Changing a nanobody against an Hpt domain protein

The target was an Hpt domain protein from Planctomycetota.

Target sequence: MTSTTTTNSSIIDYDELIDRMMGSAAMASRMLKRFVETARVDCDDLESTVRLGDKSTLSSLAHRHKGTARTMAMPRVAEVAAELERRAHSDSTSELLGLVDELRQLHGEVSRIEEIGLSNLPCNQGREE

Starting nanobody sequence: EVQLVESGGGLVQPGGSLRLSCAASGSILSDSNNAWYRQAPGKGRELVAGIAIDGATRYADSVKGRFTISRDNAKNTLYLQMNSLRPEDTAVYYCAFLLVDIEGLILSYYWGQGTLVTVSS

Folding the sequences together gives this model.
Amino acid sequence: MTSTTTTNSSIIDYDELIDRMMGSAAMASRMLKRFVETARVDCDDLESTVRLGDKSTLSSLAHRHKGTARTMAMPRVAEVAAELERRAHSDSTSELLGLVDELRQLHGEVSRIEEIGLSNLPCNQGREE
Amino acid sequence: EVQLVESGGGLVQPGGSLRLSCAASGSILSDSNNAWYRQAPGKGRELVAGIAIDGATRYADSVKGRFTISRDNAKNTLYLQMNSLRPEDTAVYYCAFLLVDIEGLILSYYWGQGTLVTVSS
């Protein structure tokens, strides 16, 4: 069974994110805030690049977004970015825009989590002295 | 180029004390999260103590009340004071620095080579 690898529909793997921050929930929260602040611009850039037909730039932007999502322990976001990177040269504009729309939806979920605050979740309380 | 050098490990009897030091070659201590990890034979590496950029500290349950993490930003040095040592504290201890570029969402990890602590009668 693979249930131990599935979080309860969480888009962010909190344990992994905290671990990457050497146990600092405060740093995780700051990184999450920055990620959310740039998400709209990133998706706008991806969409514009799709519409321009610039496949090489699209692949590069998707690659970078995938890396950022992995840094933030967001496997679903990373998966969609990876699909966009892989399909950049083969898919139609309509199909690629569909992937960008999926990214926007996922970023909406991440933004809601940021509004709640990682430090307000039972397992991710930051340590302020 | 950042280098981390641990010192202060050694052989000590149960109930004894040691102070570990971690000297960084660059001025990254104040801009990073800092931590001590340990790895006992046959086990994975575990967080022992951490100190965040804002000074907040945290400790593994097994060391609370016995170990104290601290840093001296002027000397660019991280410390771990270990009191009331037990045989189960035997491990290679590593200092680690995480430099975070929040604007770019980039993480850079720096690890020392480790210093052996042996607690034995």

All structures and effects described here came from a structural model, so they are plausible predictions that no measurement has confirmed.

The first mutant carried E103P in the nanobody's CDR3 (numbered sequentially along the chain), and predicted affinity held steady. Proline gave up glutamate's salt bridge with target R34 but kept the backbone hydrogen bond to it, suggesting that the charge was dispensable. The starting sequence remained the template, the best design so far.

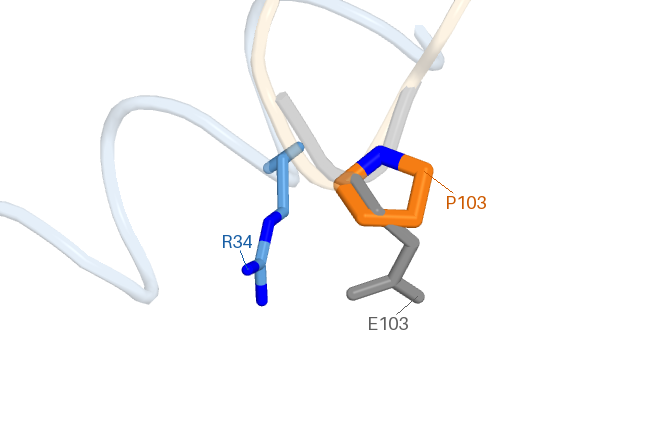
E103P beside target R34, with the old side chain in gray, the new one in orange and the target in blue. The close-ups each come from a single predicted structure, whose polar contacts are dashed; the description keeps to bonds found in a majority of the models.

F97I, at the base of CDR3, decreased predicted affinity sharply. F97 had only grazed target M22, yet the mutant could not be placed on the target with confidence. So slight a contact did not explain the loss, and the change was dropped.

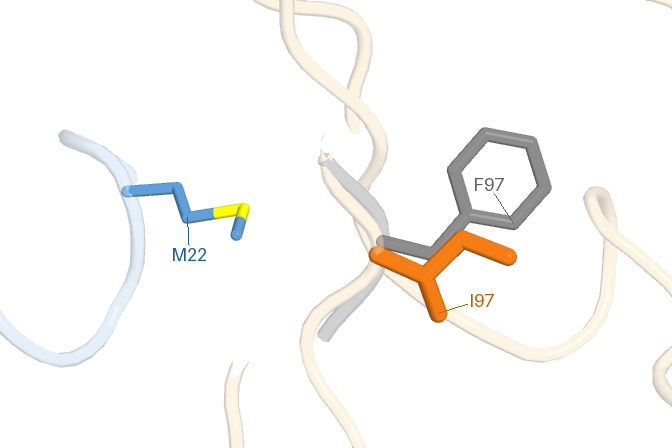
F97I near target M22, with the mutant laid onto the template's pose.

Pairing D54G in CDR2 with L105I in CDR3 also caused a large decrease in predicted affinity. D54 had made no consistent contact, whereas L105 had nestled against target M31, R34, F35 and T68. The mutant had no reliable pose and was set aside. Isoleucine branches closer to the backbone and may have fitted that patch poorly, though glycine could also have loosened CDR2.

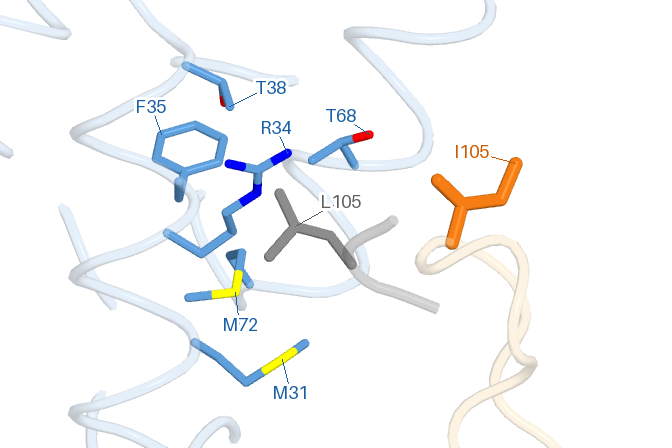
L105I laid onto the template's pose, among target M31, R34, F35, T38, T68 and M72.

With R58N in CDR2, predicted affinity increased. Arginine had hydrogen bonded to the backbone of target G23. Asparagine bonded to the backbone of target M22 instead, while still resting against G23. Nanobody framework residue L47 also came into contact with M22, although nanobody Y109 stopped packing against target R20. The shorter polar side chain may have let this target loop settle closer. This mutant became the template.

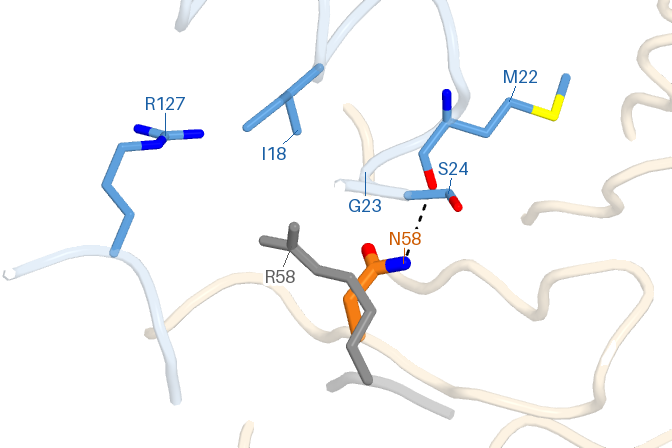
R58N with target M22, G23 and S24.

Next came N34D in CDR1 with G50I in CDR2, and predicted affinity decreased steeply. Both original residues had just brushed target M22, and no convincing pose emerged once they were replaced. Either a new charge or added bulk near that methionine could have been responsible. Neither change was kept.

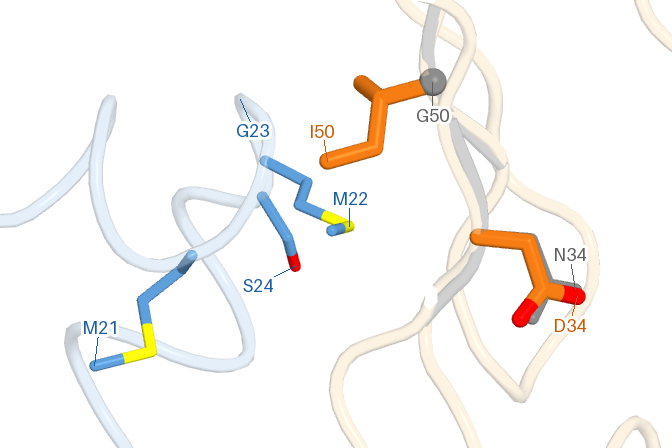
G50I and N34D laid onto the template's pose, near target M21, M22, G23 and S24.

The CDR3 changes I102E and E103G together decreased predicted affinity greatly. I102 had lain against target M27, R30, M31 and R34, but glutamate there merely skimmed R34. Glycine at 103 lost both the salt bridge and the backbone hydrogen bond to R34. A charge probably suited the methionine-rich surface poorly, and glycine may have made the loop too flexible. The template stayed as it was.

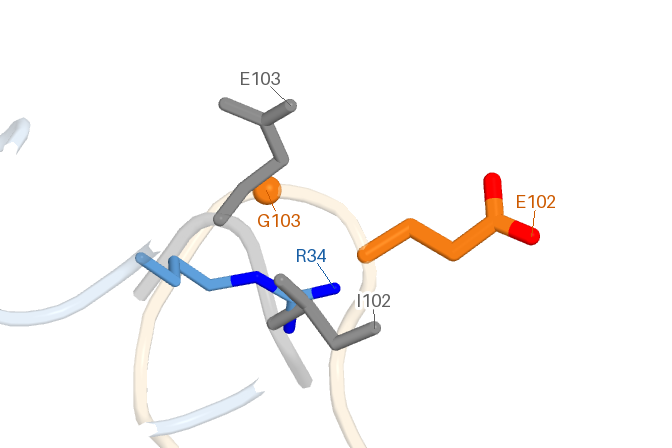
I102E and E103G near target R34, with the template laid onto the mutant's pose.

Combining N33Q in CDR1 with Y109K in CDR3 brought a severe decrease in predicted affinity. N33 and Y109 had hydrogen bonded to the backbones of target M21 and R20, respectively, and both had leaned on target M22. The mutant lacked a dependable pose and was discarded. A longer amide may have misplaced one bond, or lysine may have been a poor substitute for the aromatic ring.

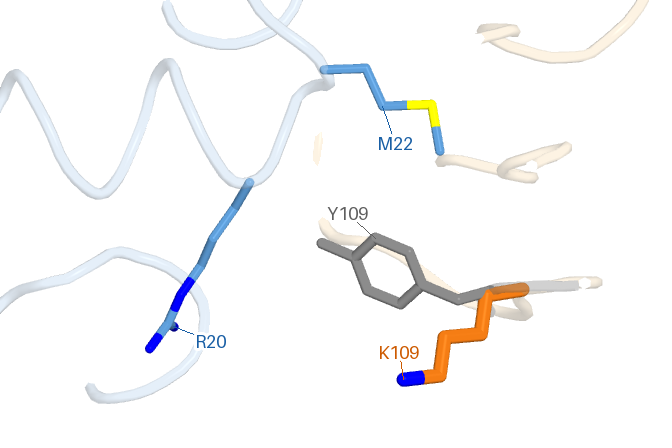
Y109K laid onto the template's pose, beside target R20 and M22.

N33L in CDR1 and G104R in CDR3 together increased predicted affinity. Leucine gave up the hydrogen bond to target M21 but packed against target M22 and M27, while nanobody I102 let go of M27. Position 104 had no stable contact before or after. A hydrophobic side chain between methionines was an appealing explanation, but neither change was tested alone. Both joined R58N in the new template.

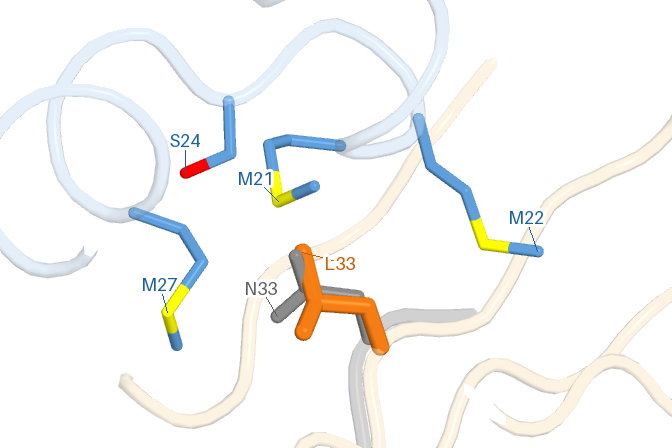
N33L among target M21, M22, S24 and M27.

Predicted affinity hardly moved with F97L and I102L, both in CDR3. Position 97 still only grazed target M22. Leucine at 102 kept contact with target R30 and M31 but lost R34. Elsewhere, nanobody L105 gained target M72 and nanobody V100 lost target M31. The hydrophobic contacts seemed to have shuffled without net benefit, so the template was retained.

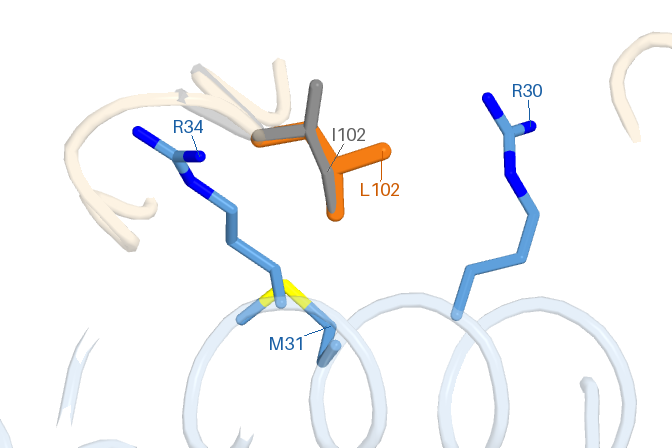
I102L beside target R30, M31 and R34.

F97S alone left predicted affinity about the same and was not adopted. Serine, like phenylalanine, made only glancing contact with target M22, so this template apparently did not need the ring. The earlier loss with F97I might have reflected isoleucine's particular shape or the different template, but the contacts could not settle that.

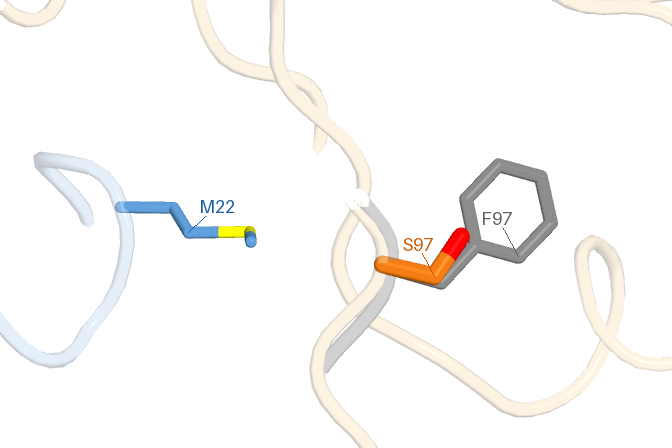
F97S near target M22.

For L105E in CDR3, predicted affinity decreased markedly. Glutamate still touched target R34, F35 and T68, and even added hydrogen bonds to target T38 and the F35 backbone. However, it lost target M31, as did nanobody L107. The new bonds probably could not repay the cost of pulling a charge out of water into a largely hydrophobic site. Leucine stayed.

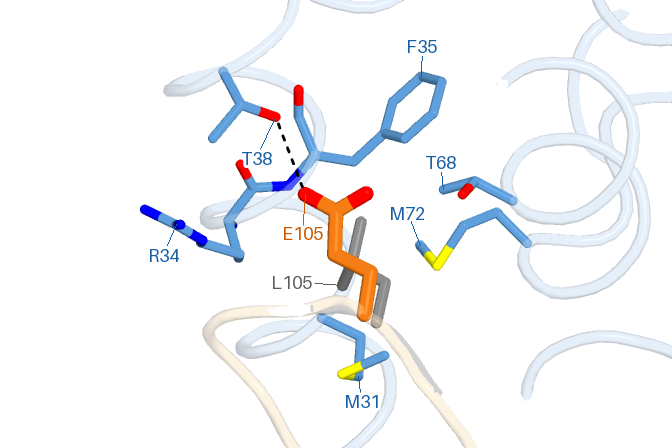
L105E among target M31, R34, F35, T38, T68 and M72.

A mutant with N34R in CDR1 and N58H in CDR2 roughly matched the template in predicted affinity. Position 34 remained at the fringe of target M22. Histidine kept the contact with target G23 but lost the hydrogen bond to the M22 backbone, and nanobody L33 slipped off M22. That bond therefore seemed inessential, at least in this pairing. Neither change was carried forward.

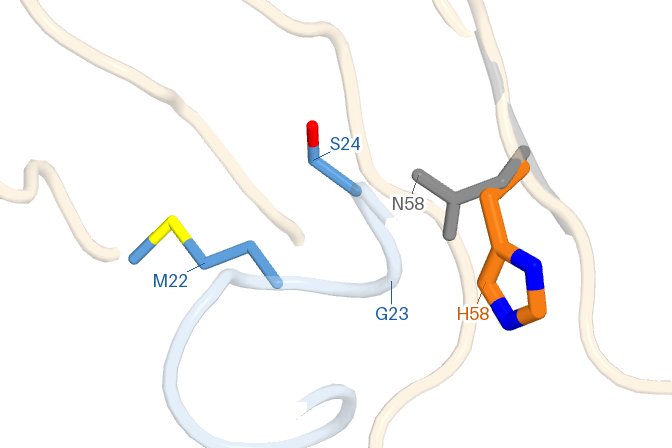
N58H beside target M22, G23 and S24.

I102W in CDR3 made no real difference to predicted affinity. Tryptophan kept target R30 and M31, reached target M27, and traded packing against R34 for a backbone hydrogen bond. Nanobody I53 also gained M27, while nanobody V100 lost M31. The site appeared to have room for a large ring without rewarding it, and the template kept isoleucine.

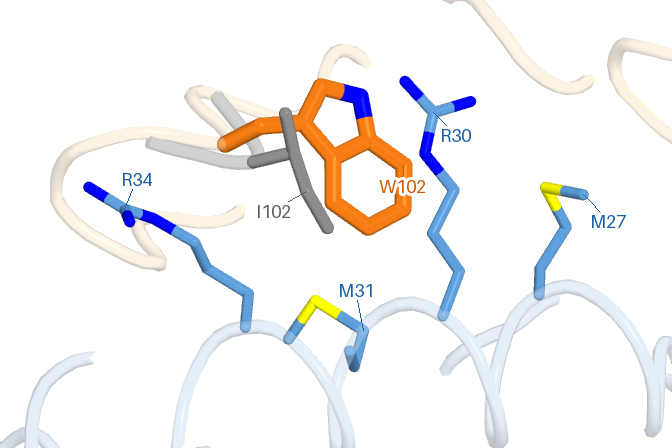
I102W with target M27, R30, M31 and R34.

After L98M and I102V in CDR3, predicted affinity was again essentially unchanged. Methionine added target R20 to leucine's contacts with target M21 and M22, while the smaller valine held target M31 and R34 but lost R30. Both changes preserved hydrophobic character, which may be why the pair was tolerated. The template stood.

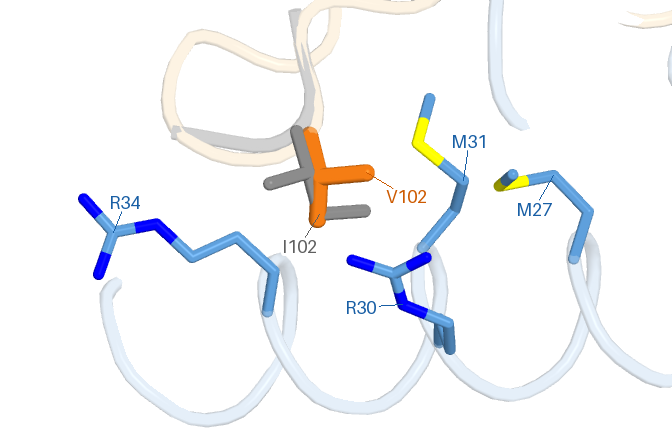
I102V with target M27, R30, M31 and R34.

G50D in CDR2 decreased predicted affinity by a wide margin and was rejected. Aspartate, like glycine, scarcely met target M22, but other nanobody residues suffered: L33 lost M22, and N58 lost both its hydrogen bond to M22 and its contact with target G23. Together with the earlier mutant containing G50I, this suggested that there was little room here for a side chain, whether charged or hydrophobic.

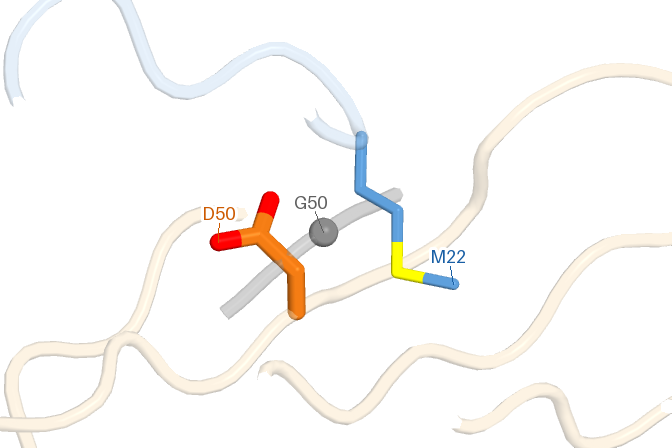
G50D near target M22.

The best design overall carried N33L, R58N and G104R, and its predicted affinity had increased greatly over the starting nanobody's, with a confidently modelled interface.

Final sequence: EVQLVESGGGLVQPGGSLRLSCAASGSILSDSLNAWYRQAPGKGRELVAGIAIDGATNYADSVKGRFTISRDNAKNTLYLQMNSLRPEDTAVYYCAFLLVDIERLILSYYWGQGTLVTVSS

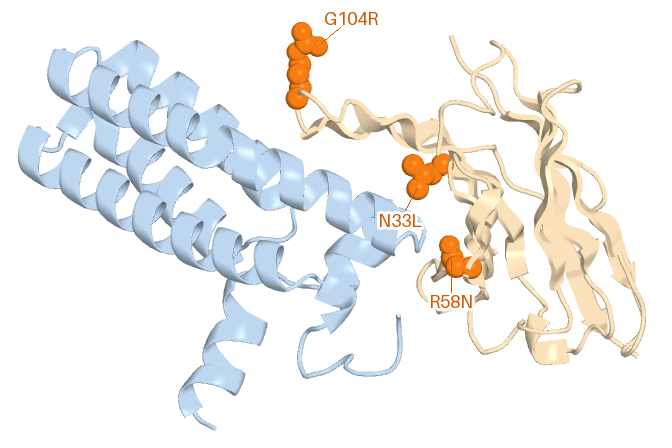
The whole final complex, with the target in pale blue, the nanobody in pale orange and the side chains changed by N33L, R58N and G104R as orange spheres.

Taken together, the predictions favored a binder that covered this target's methionines with hydrophobic side chains. Nanobody L33, A35, L47, L98 and Y109 surrounded target M22, while V100, I102, L105 and L107 gathered around target M31. Leucine was the preferred residue among those tried at 105, whereas 102 accepted hydrophobic residues from valine to tryptophan.

Polar contacts completed the modelled interface. Nanobody N58 and Y109 hydrogen bonded to the target backbone, with asparagine favored over arginine at 58. Nanobody E103 engaged target R34, though its salt bridge appeared optional. The predictions argued against a negative charge at 105 and against replacing the glycine at 50. Less certainly, because the changes came in pairs, they also favored avoiding an acidic residue at 102, glycine at 103 and the loss of tyrosine at 109.